Engineer: The target is the HTH La-type RNA-binding domain of Cryptococcus neoformans LHP1: VPNLDPLRFYVLGQVEYYFSMQNLAMDFFLRQQMDSEGWIDIAMIASFNRIKSLTPETSIVRECMILSNYLEVREDKVRLSGAESHRWVLP

The starting antibody Fv, numbered sequentially along each chain, is: VH: QVQLVQSGAEVKKPGASVKVSCKASGYTYIFPIIHWVRQAPGQGLEWMGRIIPELGTTKYAPRLQDRVTMTRDTSTSTVYMELSSLRSEDTAVYYCARAEGEFLAYWGQGTTVTVSS VL: DVVMTQSPLSLPVTLGQPASISCKSSQSVLGRNGGATFNWFQQRPGQSPRRLIYEISNRASGVPDRFSGSGSGTDFTLKISRVEAEDVGVYYCMQDREGILTFGQGTRLEIK

Folding the sequences together gives this model.
């Protein structure tokens, strides 16, 4: 396992929590931010209070998202990877 | 599932110090952020502060910052809250709570501290 | 220095009837991207606090759908659509603007 510093571990864990099934089942605010393909602006996630209290740097949040096995990053957007990408999009 | 287990009840005299422990388990690879909240008998909840164990950083409630110290032992997954110069109004149940993921979703069982002369 | 003020402080309710608890903040408590979070907690007699609502209106895991939260800015409300015996306890609002947490005074819910 790469030697990630603790800050990046905290950021990664929080971001993966937001996109967890446990959270997404009840987090309609986050689901409302998804476009029809499941994409959310990374800047939106980086602005969340829990994330801002760890880092003001959106670039660190993006780096952590790239490390996740559950997330897909493209340009300035993030979504769940693979088969789960559209599961939580609101009708 | 994260669990938080606190040390047992304490009886202290005014002017003494008390140190309460909170052991975290059920997390995978990073020691979670821990908040401390106390509750005097018949009163509401009062936030005391929080510690980010892996960073070693703390933030304390301004009212208590001169008397409270939070520390950690990452090897035992334990945080400590120490309150010095105890007064009778410090008699309370002291809770630790986890602040990441589901914010404050997991609370310890509480530790009763009684300050009496 | 945000002060959270709950009303009422004591709330006797007939079983099966609705209940409503108000919480007002001394400063604006914005939504998730405004840097602040607003929450409701329940404390049953003799137990640790339990989170009911996070981010103003999201029910926490395992919380029945008879609980709902709403509000914006400085005014927030917790509603229980049909009070059950297990709902007896004290309810606290809480905010965490700038990483400093403050709780309301609590509202004691009792069955008449």

Analyst: All structures and binding effects here are computed predictions, not experimental measurements.

Engineer: Is VL D96L likely to hurt the interaction?

Analyst: No, predicted binding stays equally poor. Neither aspartate nor leucine at this CDR-L3 position gives a reliable pose, so the starting design remains the parent.

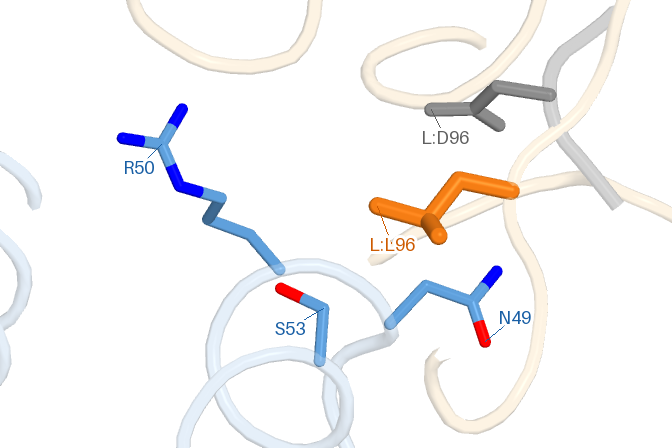
VL D96L is shown with the old side chain gray, the new one orange, and target Asn49, Arg50 and Ser53 blue. These views use one predicted model apiece and draw its polar contacts as dashes; the text goes by what most predictions agree on, which may be fewer bonds.

Engineer: How does binding shift with VH F103W + VL A60M?

Analyst: It doesn't, by the prediction. Larger side chains in CDR-H3 and CDR-L2 leave the placement just as uncertain.

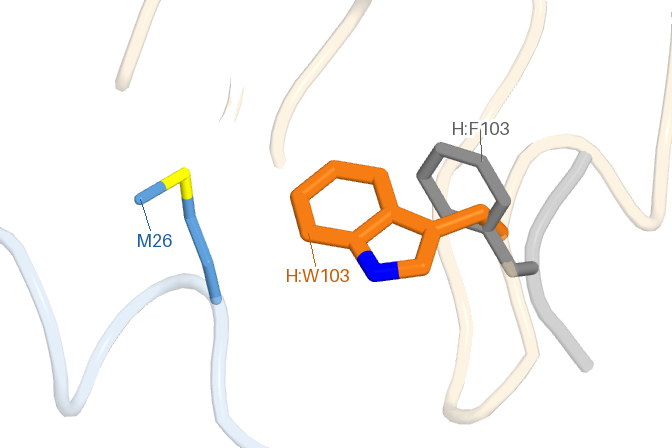
VH F103W is shown with target Met26.

Engineer: Does VH E54Q + T57I bring stronger binding?

Analyst: No, modelled binding is as poor as the parent's. Removing a charge and a hydroxyl from CDR-H2 yields no dependable pose.

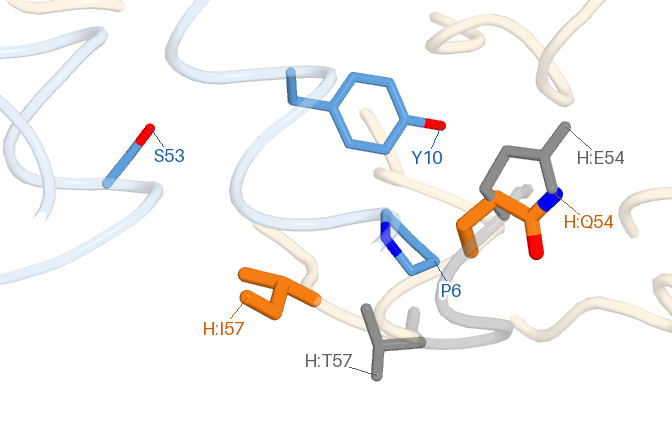
VH E54Q + T57I is shown with target Pro6, Tyr10 and Ser53.

Engineer: Does VH I30W enhance affinity?

Analyst: Yes, predicted affinity is enhanced, and this mutant becomes the parent. A defined pose appears, with the CDR-H1 tryptophan hydrogen-bonding to the backbone of target Leu4 and lying against Asp5, Pro6, Phe9 and Tyr10. Its broad ring and NH donor, which isoleucine's side chain lacks, plausibly suit this aromatic patch.

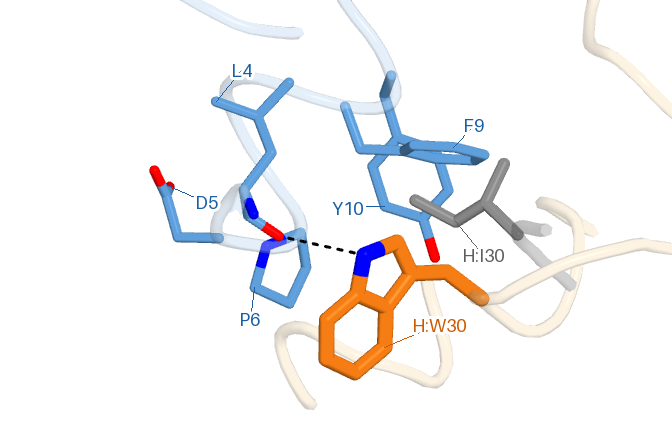
VH I30W is shown with target Leu4, Asp5, Pro6, Phe9 and Tyr10.

Engineer: Would VH W30I + I33E hurt the grip?

Analyst: No, predicted binding holds about steady, and the parent stays. The tryptophan is gone, as is VH Ile33, which touches target Tyr10, and the pose becomes uncertain. The contacts don't explain the tie.

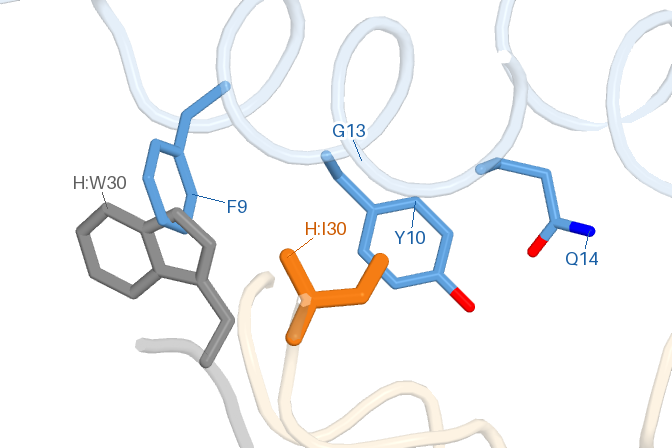
VH W30I is shown with target Phe9, Tyr10, Gly13 and Gln14.

Engineer: How does VL N33V + R59V affect the bound state?

Analyst: Its computed stability is about the same, so the parent is kept. There, VL Asn33 rests against target Met44 and Phe48, while VL Arg59 grazes target Met26. The mutant has no reliable pose to compare.

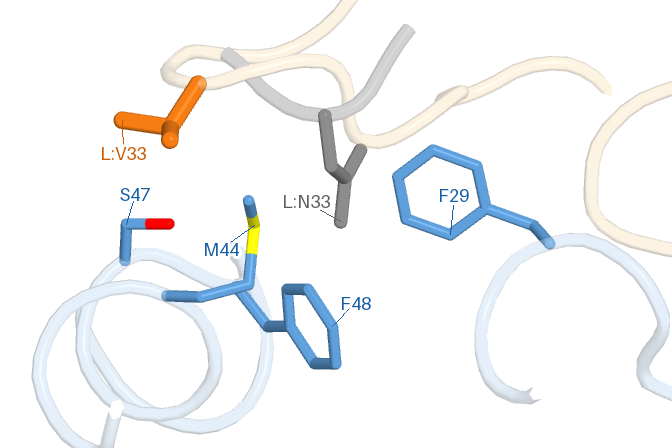
VL N33V is shown with target Phe29, Met44, Ser47 and Phe48.

Engineer: Is VH I33E alone likely to hurt?

Analyst: Yes, it is predicted to hurt. A charge replaces the hydrophobic side chain against target Tyr10, and the pose becomes uncertain. Why it costs more here than alongside VH W30I is unclear.

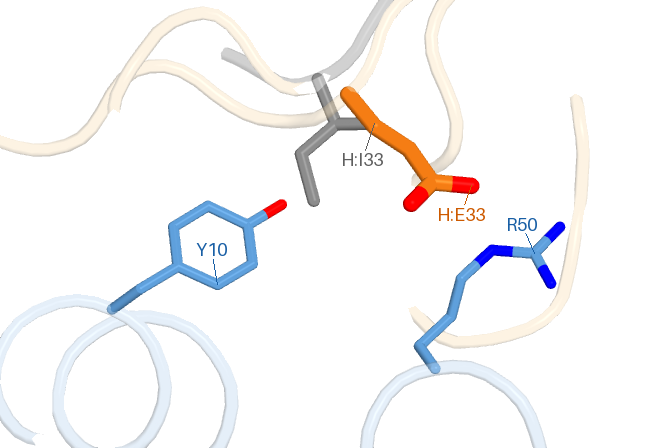
VH I33E is shown with target Tyr10 and Arg50.

Engineer: How does binding shift with VH I33E + A99V?

Analyst: Predicted binding shifts sharply upward, making this the parent. VH Glu33 forms a salt bridge with target Arg50 and a backbone hydrogen bond to target Tyr10. In CDR-H3, VH Val99 also meets that arginine, whereas alanine has no lasting contact. The pose shifts, moving VH Trp30 from target Pro6 and Phe9 toward Gly13 and Gln14. Since the glutamate alone hurts, valine probably helps seat the charge pair, though its effect without the glutamate is unknown.

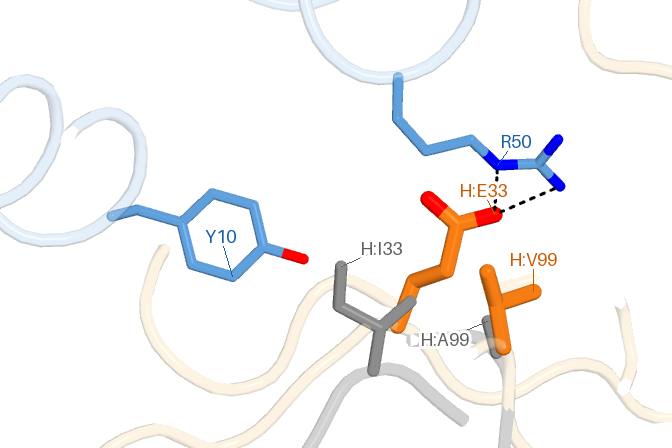
VH I33E + A99V is shown with target Tyr10 and Arg50.

Engineer: Does VH E54I + VL D96A bring stronger binding?

Analyst: No, modelled binding weakens greatly, and no clear pose survives. In the parent, VH Glu54 lies against target Tyr10, while VL Asp96 pairs with target Arg50 and hydrogen-bonds through its backbone to target Asn49. Losing that salt bridge may matter, but the substitutions aren't separated.

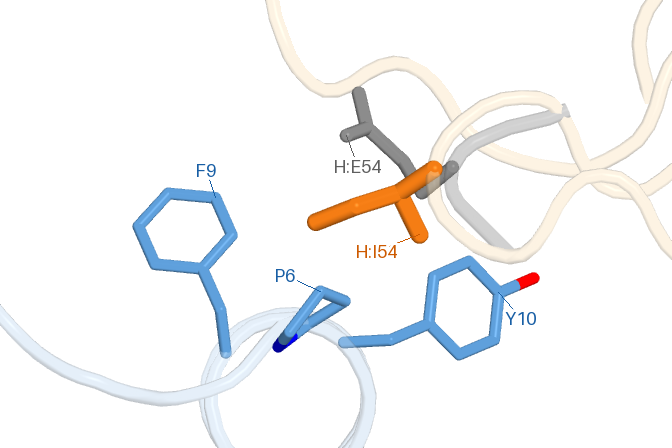
VH E54I is shown with target Pro6, Phe9 and Tyr10.

Engineer: Does VH W30S + E33I enhance affinity?

Analyst: No, expected affinity is greatly diminished, with no settled pose. The mutant gives up both the ring against target Tyr10, Gly13 and Gln14 and a charge partner for target Arg50. Either loss could contribute.

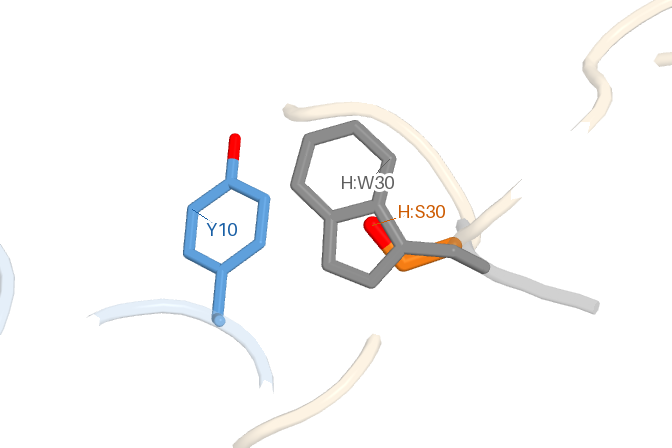
VH W30S is shown with target Tyr10.

Engineer: Would VH E102Y hurt the grip?

Analyst: Yes, predicted binding is far weaker. This CDR-H3 glutamate hydrogen-bonds to target Tyr18 and the backbone of Asn49 and Arg50. Tyrosine instead bonds to target Gln14 and touches Tyr17 and Arg50 in a different pose. A bulky phenol probably cannot replace a carboxylate that accepts hydrogen bonds from several directions.

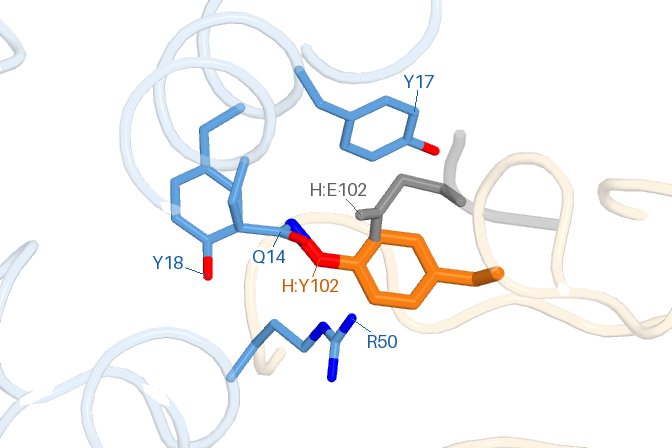
VH E102Y is shown with target Gln14, Tyr17, Tyr18 and Arg50.

Engineer: How does VL R32F + E55W affect the bound state?

Analyst: It is destabilised in the model. VL Arg32 pairs with target Asp27 and lies along Phe29 and Phe48, while phenylalanine reaches only target Met44. VL Trp55 takes over those aromatic contacts and replaces a like-charge approach to target Asp27 with a hydrogen bond. That apparently fails to offset the lost salt bridge and VH Trp30's lost contacts with target Tyr10 and Gln14.

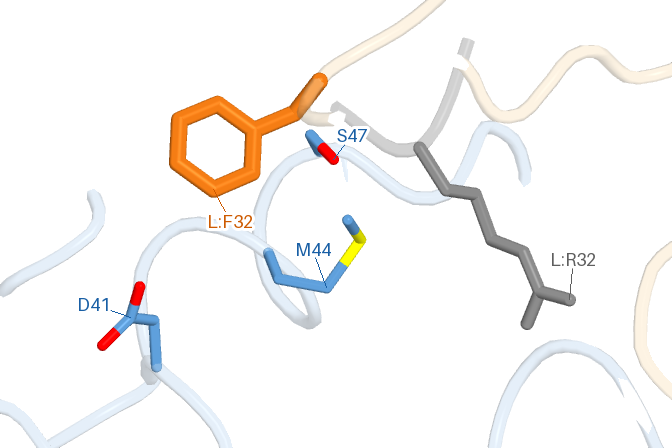
VL R32F is shown with target Asp41, Met44 and Ser47.

Engineer: Is VH Y29I + G101Q likely to hurt?

Analyst: Yes, it is predicted to hurt badly. Either residue at VH 29 touches target Phe9. VH Gly101's backbone hydrogen bond to target Gln14 gives way to glutamine resting on target Tyr17, and the pose shifts. The added side chain may displace CDR-H3, though its effect isn't isolated.

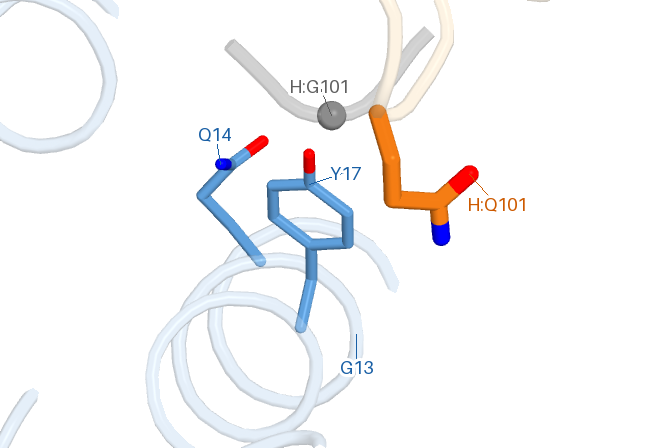
VH G101Q is shown with target Gly13, Gln14 and Tyr17.

Engineer: How does binding shift with VH W30N + VL R97D?

Analyst: It shifts upward in the prediction, and both substitutions join the parent. VH Asn30 keeps the packing on target Tyr10 and the bond to its backbone, while VH Tyr29 takes over target Gly13, so tryptophan's bulk seems dispensable in this pose. VL Arg97 only brushes target Asn49, and aspartate makes no persistent contact. A more negative CDR-L3 may suit target Arg50 and Lys52, but neither substitution can be credited alone.

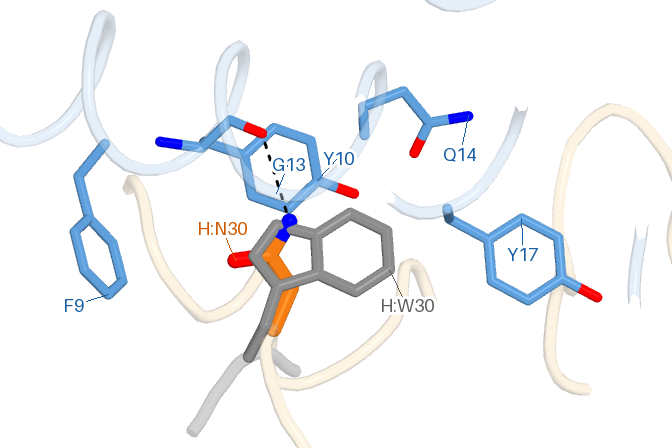
VH W30N is shown with target Phe9, Tyr10, Gly13, Gln14 and Tyr17.

Engineer: Does VH G101L bring stronger binding?

Analyst: No, computed binding weakens greatly, and the pose becomes unreliable. As the glutamine mutant also suggests, bonding the backbone to target Gln14 probably requires glycine's small size or flexibility.

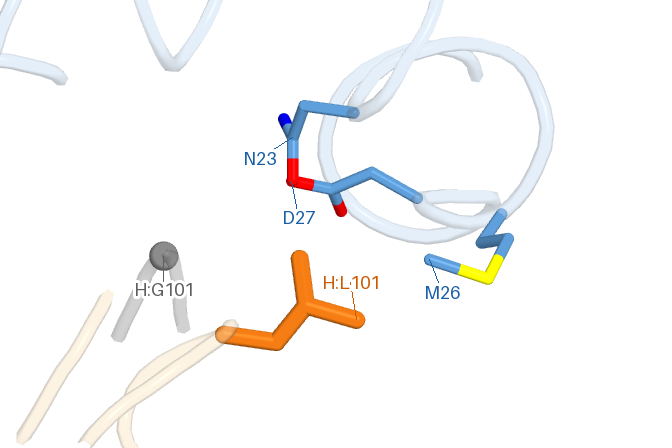
VH G101L is shown with target Asn23, Met26 and Asp27.

Engineer: Does VL G34E enhance affinity?

Analyst: No, predicted affinity falls steeply. This CDR-L1 glycine has no stable target contact, and glutamate merely grazes target Asn49. Yet VH Glu100 and VH Gly101 lose their hydrogen bonds to target Gln22 and Gln14, respectively. The glycine may permit a loop shape that seats the whole Fv.

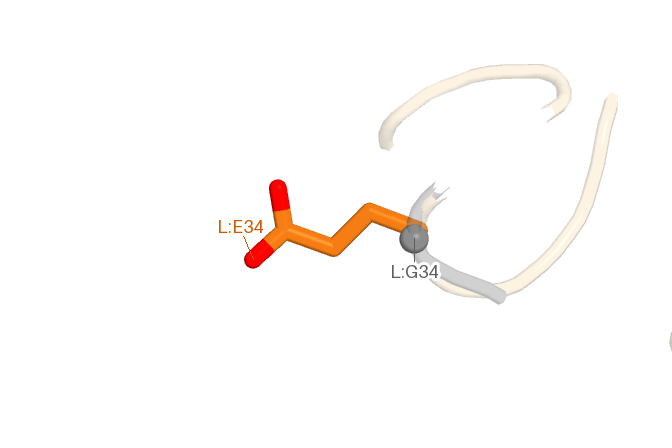
VL G34E is shown with no target residue close enough to draw.

Engineer: Would VH I52L + VL N33K hurt the grip?

Analyst: Yes, modelled binding is much weaker. VH Leu52 still touches target Tyr10, and VL Lys33 keeps target Met44 and Phe48 while adding Phe29, so local contacts don't explain it. Elsewhere, VH Asn30's hydrogen bond moves from the backbone of target Tyr10 to that of Phe9, and VH Leu55 leaves target Leu7, suggesting a disturbed fit.

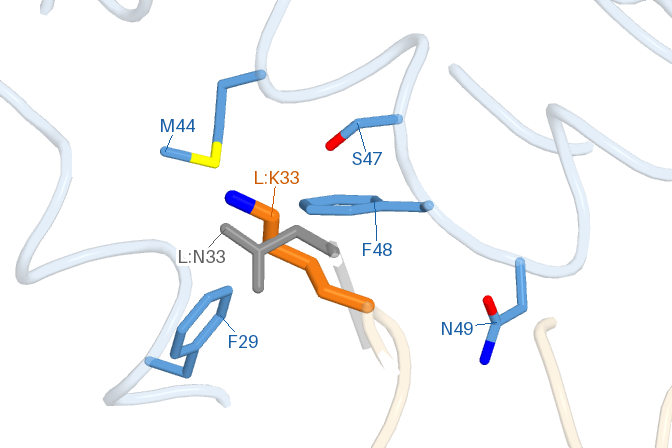
VL N33K is shown with target Phe29, Met44, Ser47, Phe48 and Asn49.

Engineer: How does VL A36S affect the bound state?

Analyst: Its predicted stability is essentially unaltered, so the parent stays. Alanine has no lasting contact and serine only skims target Asn49, so the hydroxyl seems to add little.

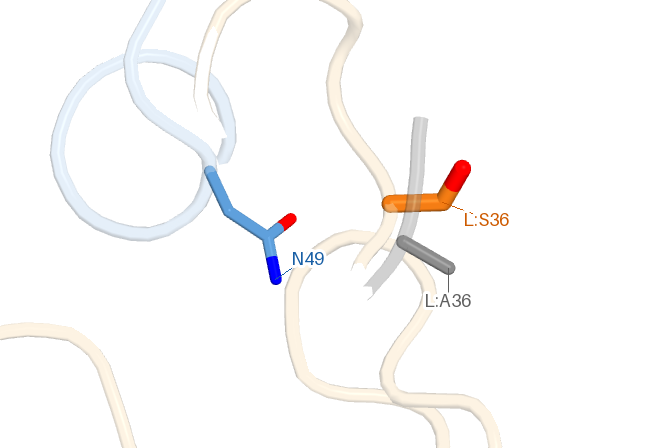
VL A36S is shown with target Asn49.

Engineer: Which design is best overall?

Analyst: The one carrying VH I30N + I33E + A99V and VL R97D, predicted to bind far better than the start, with a confidently modelled interface: VH: QVQLVQSGAEVKKPGASVKVSCKASGYTYNFPEIHWVRQAPGQGLEWMGRIIPELGTTKYAPRLQDRVTMTRDTSTSTVYMELSSLRSEDTAVYYCARVEGEFLAYWGQGTTVTVSS VL: DVVMTQSPLSLPVTLGQPASISCKSSQSVLGRNGGATFNWFQQRPGQSPRRLIYEISNRASGVPDRFSGSGSGTDFTLKISRVEAEDVGVYYCMQDDEGILTFGQGTRLEIK

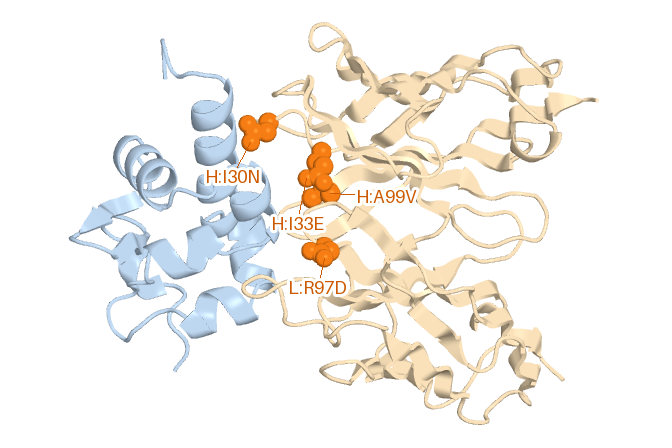
The final complex is shown with the target pale blue, the binder pale orange, and side chains that differ from the start as orange spheres.

Engineer: What does this target want from a binder?

Analyst: The predictions favor acidic side chains around target Arg50: VH Glu33 and VL Asp96 for salt bridges, with the small hydrophobic VH Val99 alongside, and VH Glu102 bonding to the arginine's backbone and target Tyr18. Further charge pairs join VL Glu98 to target Lys52 and VL Arg32 to target Asp27, while VL Arg32 and VL Asn33 cover target Phe48.

At target Tyr10, they favor a hydrogen-bond donor at VH 30, where asparagine suffices in the final pose, with packing from VH Ile52 and VH Glu54. They also favor keeping glycine at VH 101 and VL 34, and avoiding tyrosine at VH 102, glutamate at VH 33 without the accompanying valine, and mutants that give up salt bridges for hydrophobic side chains.